# Sequence changes in a nanobody designed against phosphoserine phosphatase

Target, phosphoserine phosphatase from Pseudomonadota (possibly a single domain): MIIEIGIQVASEYRPDLSDVMRDRYAFAYHITIQNRSPETVTLRRRHWDITDAHGKRQTVEGAGVVGEQPRLLPGQIFEYSSSVILDAPWGEMSGRYLFEIADGSQAWAPIEPFSLKAEFTLQ

Starting nanobody, numbered sequentially along the chain: EVQLVESGGGLVQPGRSLTLSCAASGFTDIIFHPGWYRQAPGKQRELVAAIFGDIIRYADSVKGRFTISRDNAKNSIYLQMNSLRPEDTALYYCAASELGEEDPYWGQGTQVTVSS

The predicted pose of the binder on its target:
């Protein structure tokens, strides 16, 4: 079974939500998901792999995204935002979404790695 | 422990307004992703409105009629519902997550019934 899902991610450092003195770096990430398949799909689960600059690794897995399991008709777009906290000023996220089609079969759609970088300049 | 307590539901006539309130307590971190969801009988729960930082997202069916807001000092989230229609009848849930966590906490829900 082949599905085609477009996934775009934009991340941003949130200094207003961070506490650098306590090594707490907050990032928002904004995701656009487009069903490019001829079939209706439903997002059932998410899986994230997160690695920070200290080599700390985390996995996150759960049902849906932000409390939703969006059902996408062909060509339909779903957008959402979420957040992640690192105890280092940079890291990387990658993962996959599990989609289900009408016949009950399921397939993973990969999420390409994206960087999380606190924006600061050497003075 | 985290609690979300909704209030303000009730029975109203079409065309009238209601304000739903959600009191949040027990959060140890910033509430990042507050939102209102609803579930009508026989239907799946759906997003009504949510706040993502400075972005607000509304379901198409409520745009122009509903407004979400928050009061961070009171840890409260509000849904102003104007021009109510019978199809707005549902159990309305408050949901929110802590910063860095995607899975939300859920309230018990408050019933809104729009009927003549």
């Amino acid at each position: 079974m082949i599905i085609e899902i477009g996934i775009q991610v934009a991340s941003e450092y949130r200094p207003d939500l961070s506490d650098v003195m306590r090594d707490r770096y907050a990032f928002a990430y904004h995701i656009t998901i487009q069903n490019r398949s001829p079939e209706t799909v439903t997002l059932r689960r998410r899986h994230w792999d997160i690695t920070d600059a200290h080599g700390k690794r985390q996995t996150v897995e759960g049902a849906g995204v932000v409390g939703e399991q969006p059902r996408l008709l062909p060509g339909q777009i779903f957008e959402y935002s979420s957040s992640v906290i690192l105890d280092a000023p940079w890291g990387e996220m990658s993962g996959r979404y599990l989609f289900e089609i009408a016949d009950g079969s399921q397939a993973w759609a990969p999420i390409e790695p994206f960087s999380l970088k606190a924006e600061f300049t050497l003075q | 422990e985290v609690q979300l307590v909704e209030s303000g539901g009730g029975l109203v006539q079409p065309g009238r307004s209601l304000t739903l309130s959600c009191a949040a307590s027990g959060f140890t971190d910033i509430i990042f992703h507050p939102g209102w969801y609803r579930q009508a009988p026989g239907k799946q729960r759906e997003l009504v409105a949510a706040i993502f930082g400075d972005i607000i997202r509304y379901a198409d069916s409520v745009k122009g009629r509903f407004t979400i807001s928050r009061d961070n000092a009171k840890n409260s989230i509000y849904l102003q519902m104007n021009s109510l229609r019978p199809e707005d009848t549902a159990l309305y849930y408050c949901a929110a997550s802590e910063l860095g966590e995607e899975d939300p906490y859920w309230g018990q829900g408050t019933q809104v019934t729009v009927s003549s």

All structures and binding outcomes described here are computed, and none is measured.

Mutant 1. For the R57W/E102Y variant, binding probably deteriorates sharply relative to the starting nanobody, the first template. In that template, binder R57 (CDR2) forms a salt bridge with target E68. Binder E102 (CDR3) forms another with target R46 and hydrogen-bonds to target Y29, S82 and the V66 backbone. Both charged side chains become bulky aromatics, but the mutant cannot be placed reliably, and their effects cannot be separated.

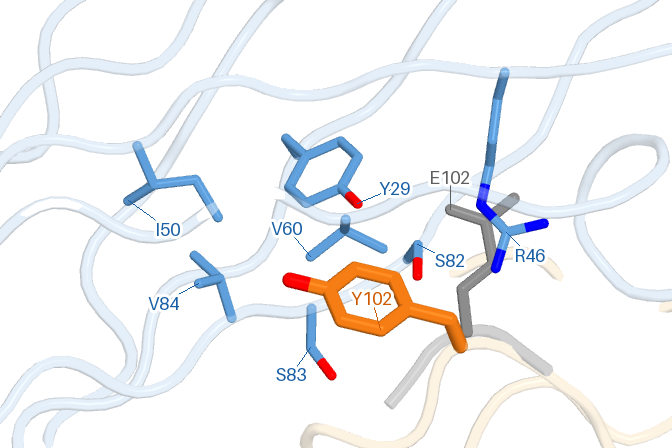
E102Y beside target Y29, R46 and S82, with the old side chain in gray, the new one in orange and target residues in blue. Here and below, any dashes link polar atoms that lie close in one sampled model; the text counts only contacts that most of the models share.

Mutant 2. The binder bearing P34M and G53L is predicted to far outperform the template, and replaces it. Binder G53 (CDR2) only grazes target R14, whereas leucine packs against target L17. Position 34 (CDR1) has no stable target contact before or after. Elsewhere, binder F32, L47 and L99 gain contacts with target S81, E68 and A26, respectively. The new hydrophobic contact plausibly helps, although M34 may contribute indirectly.

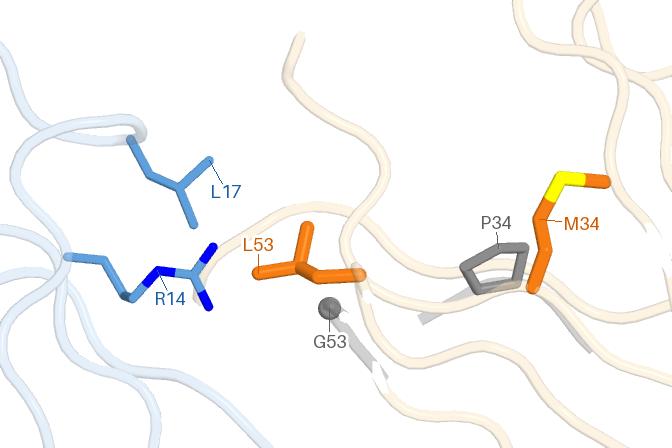
G53L and P34M with target R14 and L17.

Mutant 3. L99E is predicted to be strongly unfavorable for binding. Binder L99 (CDR3) lies against a hydrophobic patch formed by target L17, A26 and I85. Glutamate keeps only the I85 contact, and the binder shifts on the target. A carboxylate is costly to remove from water, and this nonpolar patch probably offers little in return.

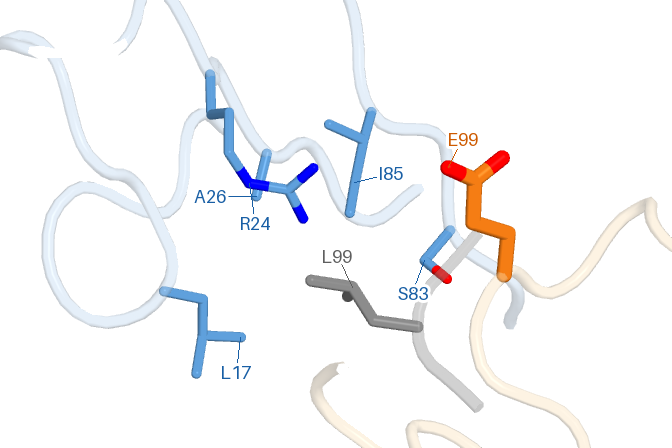
L99E with target L17, A26 and I85.

Mutant 4. With F32R and R57G, binding probably weakens greatly. Binder F32 (CDR1) rests on target S81, S82 and S83, and arginine substitutes hydrogen bonds to the last two. Binder R57, which in this template pairs with target E79 and hydrogen-bonds to S81, loses both contacts as glycine. Binder G100 also loses its backbone bond to target S83. The new polar contacts apparently fail to offset these losses.

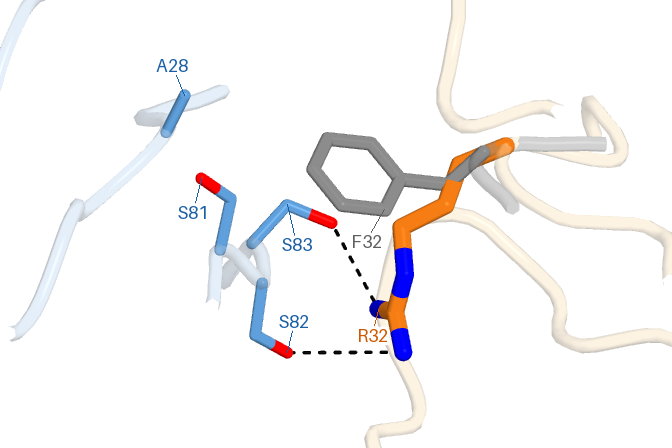
F32R with target A28, S81, S82 and S83.

Mutant 5. The binder bearing F52Y and G100T is predicted to fall far short of the template. Binder F52 (CDR2) contacts target V66 and S81, but tyrosine retains only V66. Threonine at 100 (CDR3) loses glycine's backbone hydrogen bond to target S83, which bonds to binder L99 instead. Binder L53 and L99 also separate from target L17 and A26, respectively. Either enlarged side chain could be disturbing a close fit.

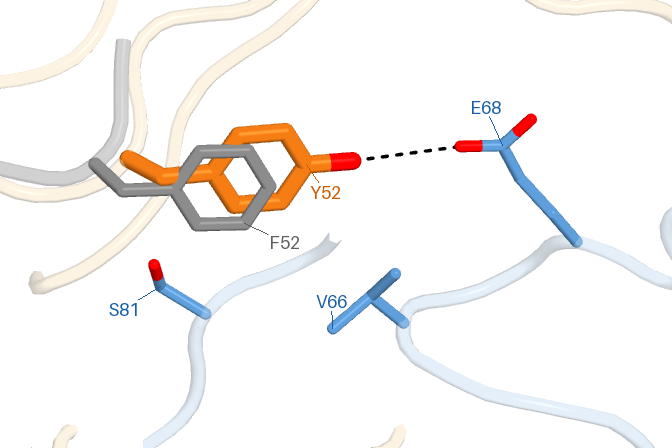
F52Y with target V66, E68 and S81.

Mutant 6. The modelled effect of P104H on binding is unfavorable. Binder P104 (CDR3) sits against target G67, whereas histidine contacts target V66 and hydrogen-bonds to its backbone. Binder F32 loses its contact with target S81, and binder L47 its bond to target E68. Proline's compact, rigid ring may support the loop better than an added hydrogen bond does.

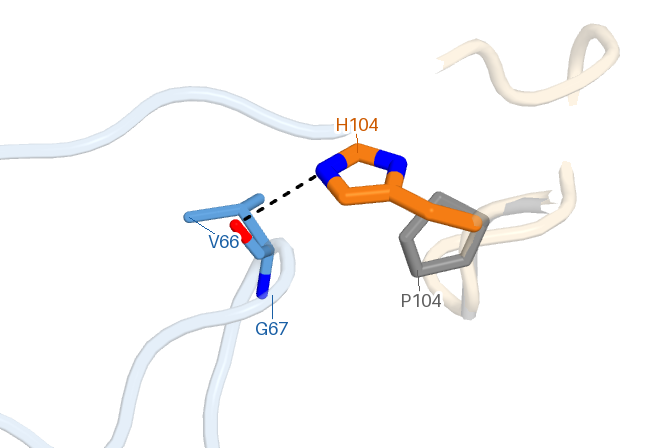
P104H with target V66 and G67.

Mutant 7. For the L99W variant, binding probably deteriorates. Tryptophan keeps leucine's contacts with target L17, A26 and I85, adds target R14, F27, A28 and S83, and hydrogen-bonds to the target V84 backbone. This wider footprint does not explain the result, although lost contacts from binder F32 and L47 suggest that accommodating the large ring has a cost.

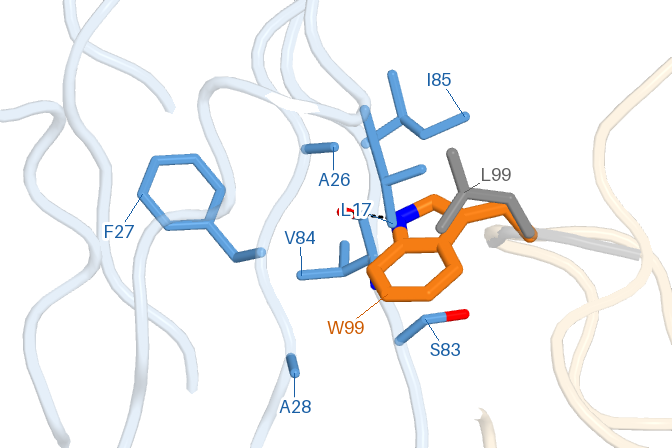
L99W with target L17, A26, F27, V84 and I85.

Mutant 8. The binder carrying L99D and E102T is expected to perform far worse than the template. Aspartate gives up leucine's hydrophobic packing for contact with target V84 and a hydrogen bond to the target I85 backbone. Threonine retains none of glutamate's contacts with target R46, V65, V66 and S82, and the binder moves. Losing a nonpolar anchor and a salt bridge together is a likely cause.

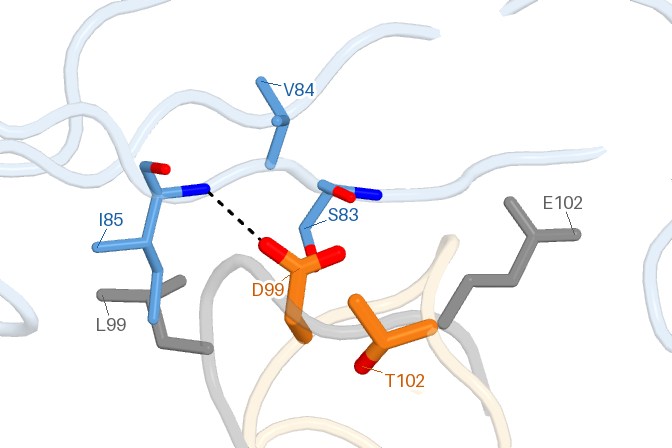
L99D and E102T with target S83, V84 and I85, the old binder superimposed on the new pose.

Mutant 9. D103Q is computed to be unfavorable for binding. Binder D103 (CDR3) forms a salt bridge with target R46, whereas neutral glutamine only brushes target R46 and A63. No other contacts change, which suggests that the negative charge here is useful even with binder E102 engaging the same arginine.

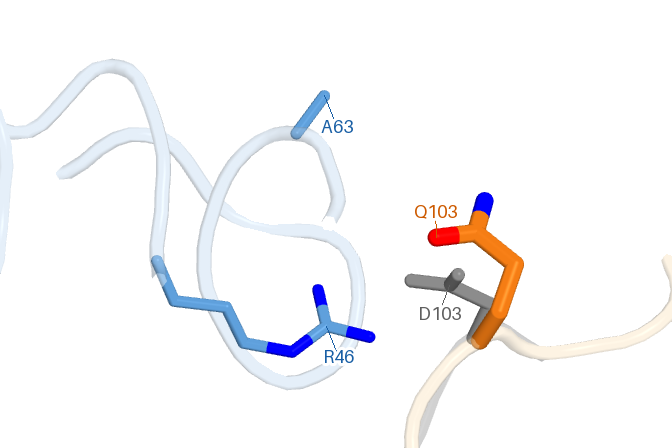
D103Q with target R46 and A63.

Mutant 10. With G100A and D103G, binding probably declines steeply. Alanine loses the backbone hydrogen bond from binder position 100 to target S83, and glycine at 103 loses the salt bridge to target R46. Binder L99 also comes away from target A26. The charge loss echoes mutant 9, but the larger penalty could reflect the added methyl group, a more flexible backbone at 103, or both.

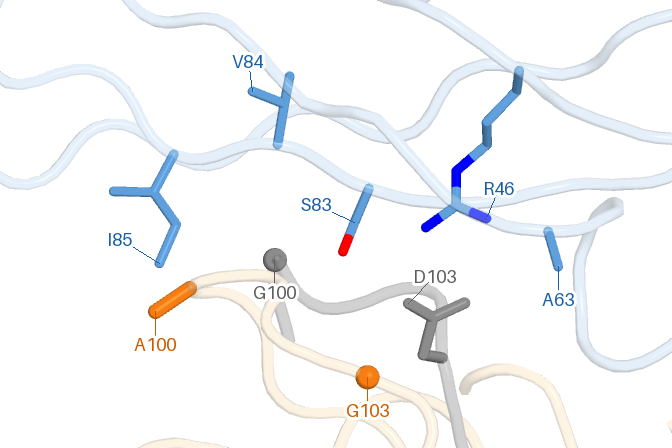
G100A and D103G with target R46, S83 and I85.

Mutant 11. The binder bearing D54T is predicted to perform about like the template, and the change is not kept. Binder D54 (CDR2) makes only marginal contact with target R14, and threonine has no persistent partner. The position appears peripheral, so its charge probably matters little.

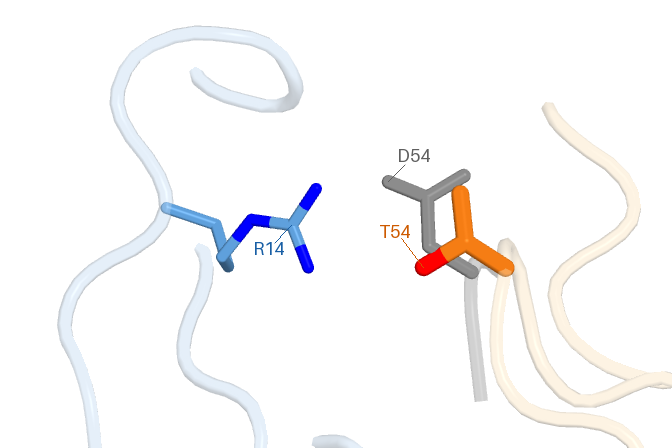
D54T with target R14.

Mutant 12. The pair D29V and E102D is predicted to be highly unfavorable. In the template, binder D29 (CDR1) forms a salt bridge with target R24, which valine cannot make. Aspartate at 102 keeps the charge but has less reach toward target R46, V66 and S82. The mutant has no reliably modelled position, so both explanations remain tentative.

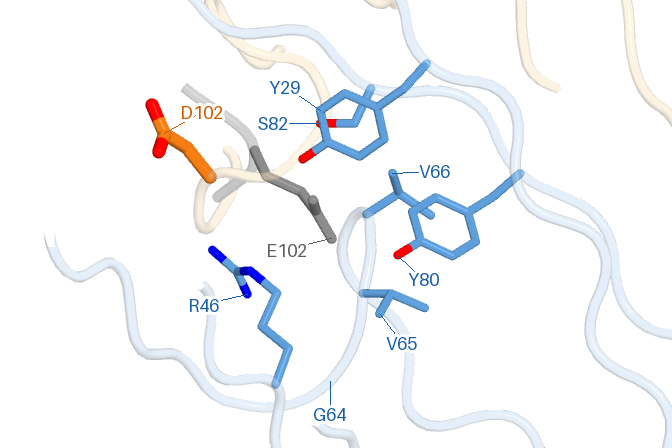
E102D with target Y29, R46, V66 and S82, the mutant superimposed on the template's pose.

Mutant 13. For the F32N/L99H variant, binding probably deteriorates severely. Asparagine loses phenylalanine's packing along target S81 to S83, and histidine keeps only target I85 of leucine's three partners. The binder shifts, and its E102 loses the salt bridge to target R46. Poorer coverage of the hydrophobic patch would agree with mutant 3, but neither change is tested alone.

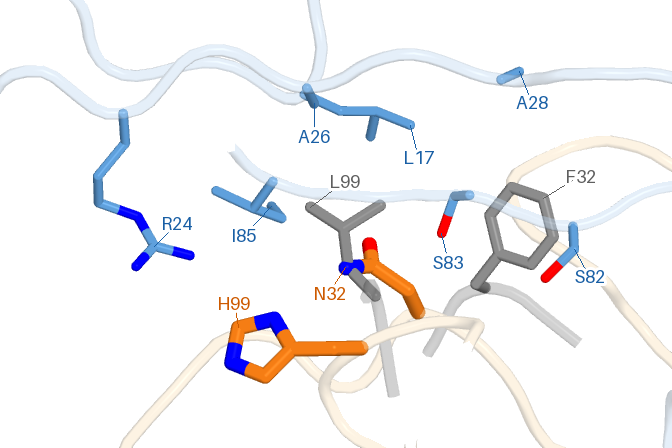
F32N and L99H with target L17, A26, S83 and I85.

Mutant 14. The binder bearing I55L and P104Q is predicted to trail the template by a wide margin. Binder I55 (CDR2) lightly touches target H30 and S81, while leucine makes no lasting contact. Glutamine replaces proline's packing against target G67 with a hydrogen bond to that residue's backbone. Binder E102 loses its contact with target V65 and its bond to V66, suggesting a disturbed CDR3, though I55L may share responsibility.

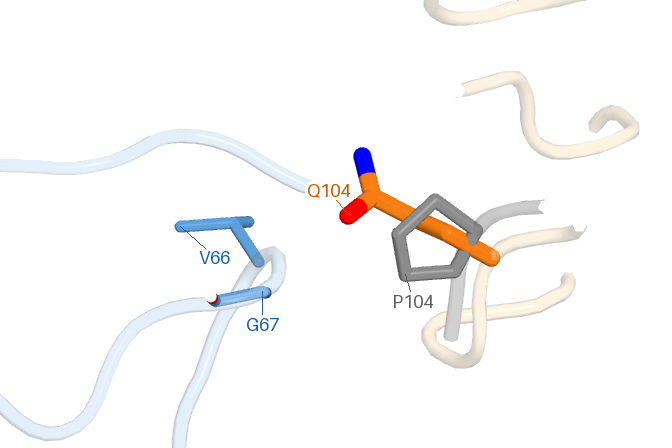
P104Q with target V66 and G67.

Mutant 15. F32V has a favorable predicted effect on binding, and this mutant becomes the template. Valine gives up phenylalanine's packing along target S81 to S83 and only skims target L17 and S83. Binder F52, however, gains contacts with target A28, S82 and S83. The smaller nonpolar residue may let F52 settle against these strands, outweighing the hydrogen bonds lost by binder L47 and E102.

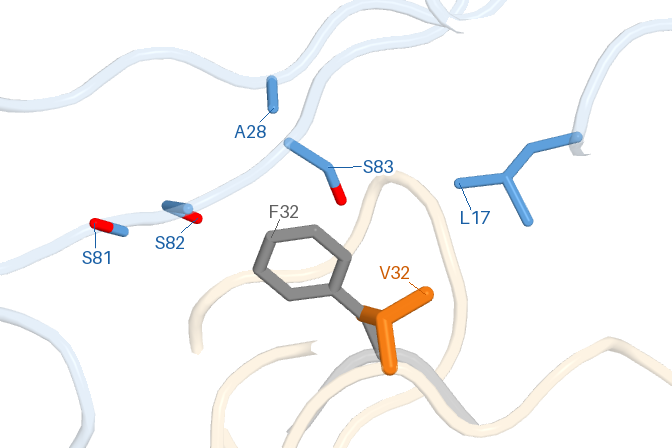
F32V with target L17, A28, S81, S82 and S83.

Mutant 16. With L99K and G100A, binding probably becomes much weaker. Lysine leaves the patch of target L17, A26 and I85 and merely grazes target Q58. Alanine touches target S83 without glycine's backbone hydrogen bond. The binder is displaced, and its F52 loses target A28, S81 and S82. Alongside mutant 3, this suggests that neither charge suits position 99, although G100A may contribute.

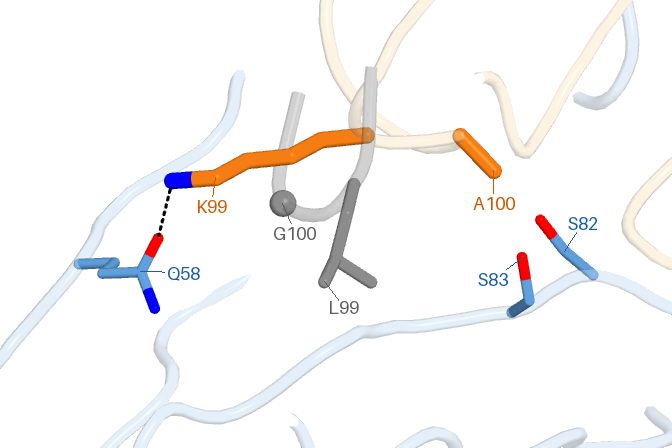
L99K and G100A with target Q58, S82 and S83, the old binder superimposed on the new pose.

Mutant 17. The binder combining L99W and D103Q is expected to greatly underperform the template. Tryptophan adds target F27 and S83 to leucine's contacts, while glutamine forfeits the salt bridge to target R46. Binder E102 also detaches from target V66. Each change is unfavorable alone on the previous template, and their penalties appear to accumulate.

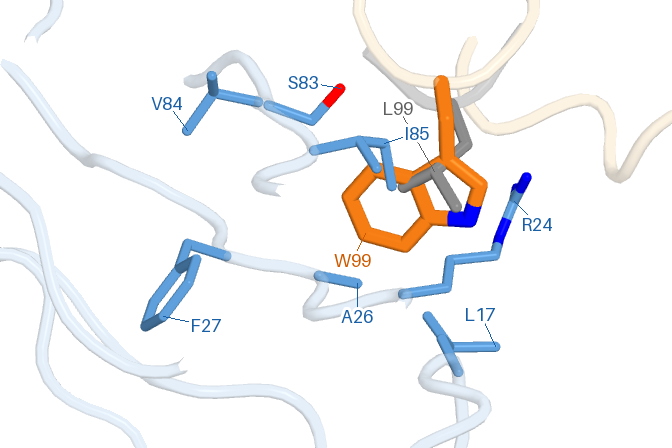
L99W with target L17, A26, F27, S83 and I85.

Mutant 18. E102N has essentially no predicted effect on binding and is not kept. Asparagine loses glutamate's contacts with target Y29, V65, V66 and S82 and scarcely reaches target R46. Neighboring binder E101 now forms a salt bridge with that arginine, hydrogen-bonds to target Y29 and packs against target W48. The adjacent carboxylate probably compensates for the one removed.

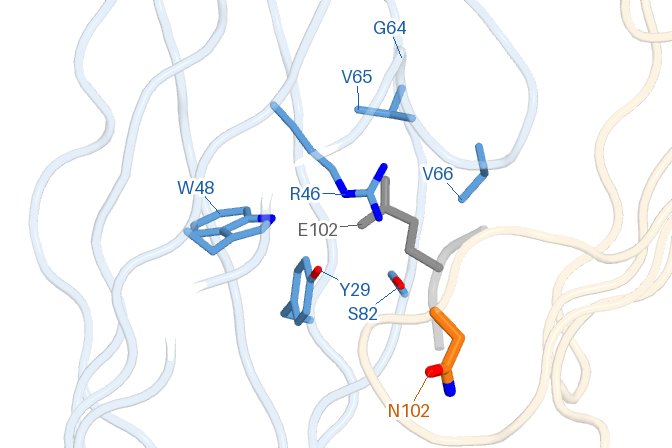
E102N with target Y29, R46, W48 and V66.

Mutant 19. For the G100A/P104H variant, binding probably deteriorates. Here alanine preserves the backbone hydrogen bond to target S83 and adds contacts with target V84 and I85. Histidine again trades target G67 for V66, and binder framework residue W106 also loses G67. P104H could account for the decline, as in mutant 6, leaving alanine's own effect unresolved.

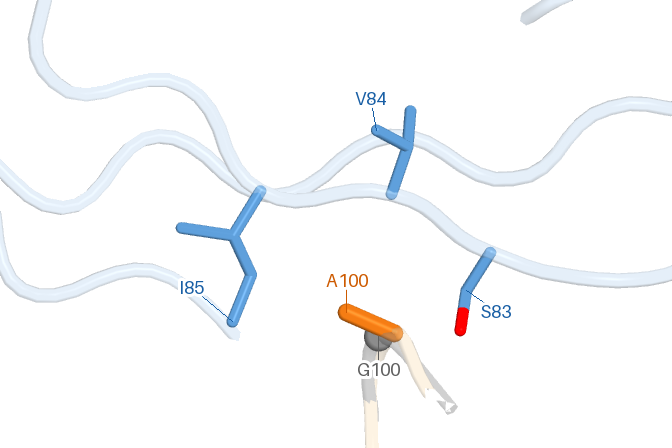
G100A with target S83, V84 and I85.

The best design overall is mutant 15, which carries P34M, G53L and F32V. Its interface is modelled with confidence, and its predicted binding is far better than that of the starting nanobody.

Final sequence: EVQLVESGGGLVQPGRSLTLSCAASGFTDIIVHMGWYRQAPGKQRELVAAIFLDIIRYADSVKGRFTISRDNAKNSIYLQMNSLRPEDTALYYCAASELGEEDPYWGQGTQVTVSS

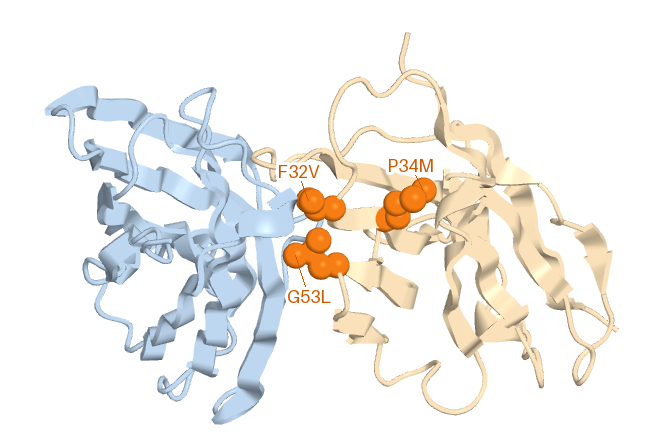
The final complex, with the target in pale blue, the binder in pale orange and side chains that differ from the start as orange spheres.

The predictions favor a binder that covers the target's hydrophobic patch with medium-sized aliphatic side chains. Binder L99 contacts target L17, A26 and I85, while binder I30 and L53 add to the packing around L17. The benefit of L53 is seen only together with M34. Along target A28 and S81 to S83, the preferred arrangement is phenylalanine at binder position 52, accompanied by a small nonpolar valine at 32. Glycine at 100 supplies a backbone hydrogen bond to target S83 and remains the safest choice, although it is never changed alone.

The predictions also favor acidic CDR3 side chains facing target R46, namely binder D103 and E102, with E101 apparently able to stand in when position 102 is asparagine. Binder D29 and R57 provide further salt bridges to target R24 and E68, though their separate contributions are untested. The target loop from V66 to E68 is met by binder P104 and framework residues Y37, L47 and W106.

The changes to avoid, on these predictions, are charged, polar or oversized residues at binder position 99, loss of the acid at 103 and replacement of the proline at 104. Polar residues at 32, and tyrosine, threonine or aspartate at 102, also fare poorly, but are tested only in pairs. Extra contacts alone are a weak guide: tryptophan at 99 touches more of the target and lowers predicted binding, whereas valine at 32 touches less and raises it.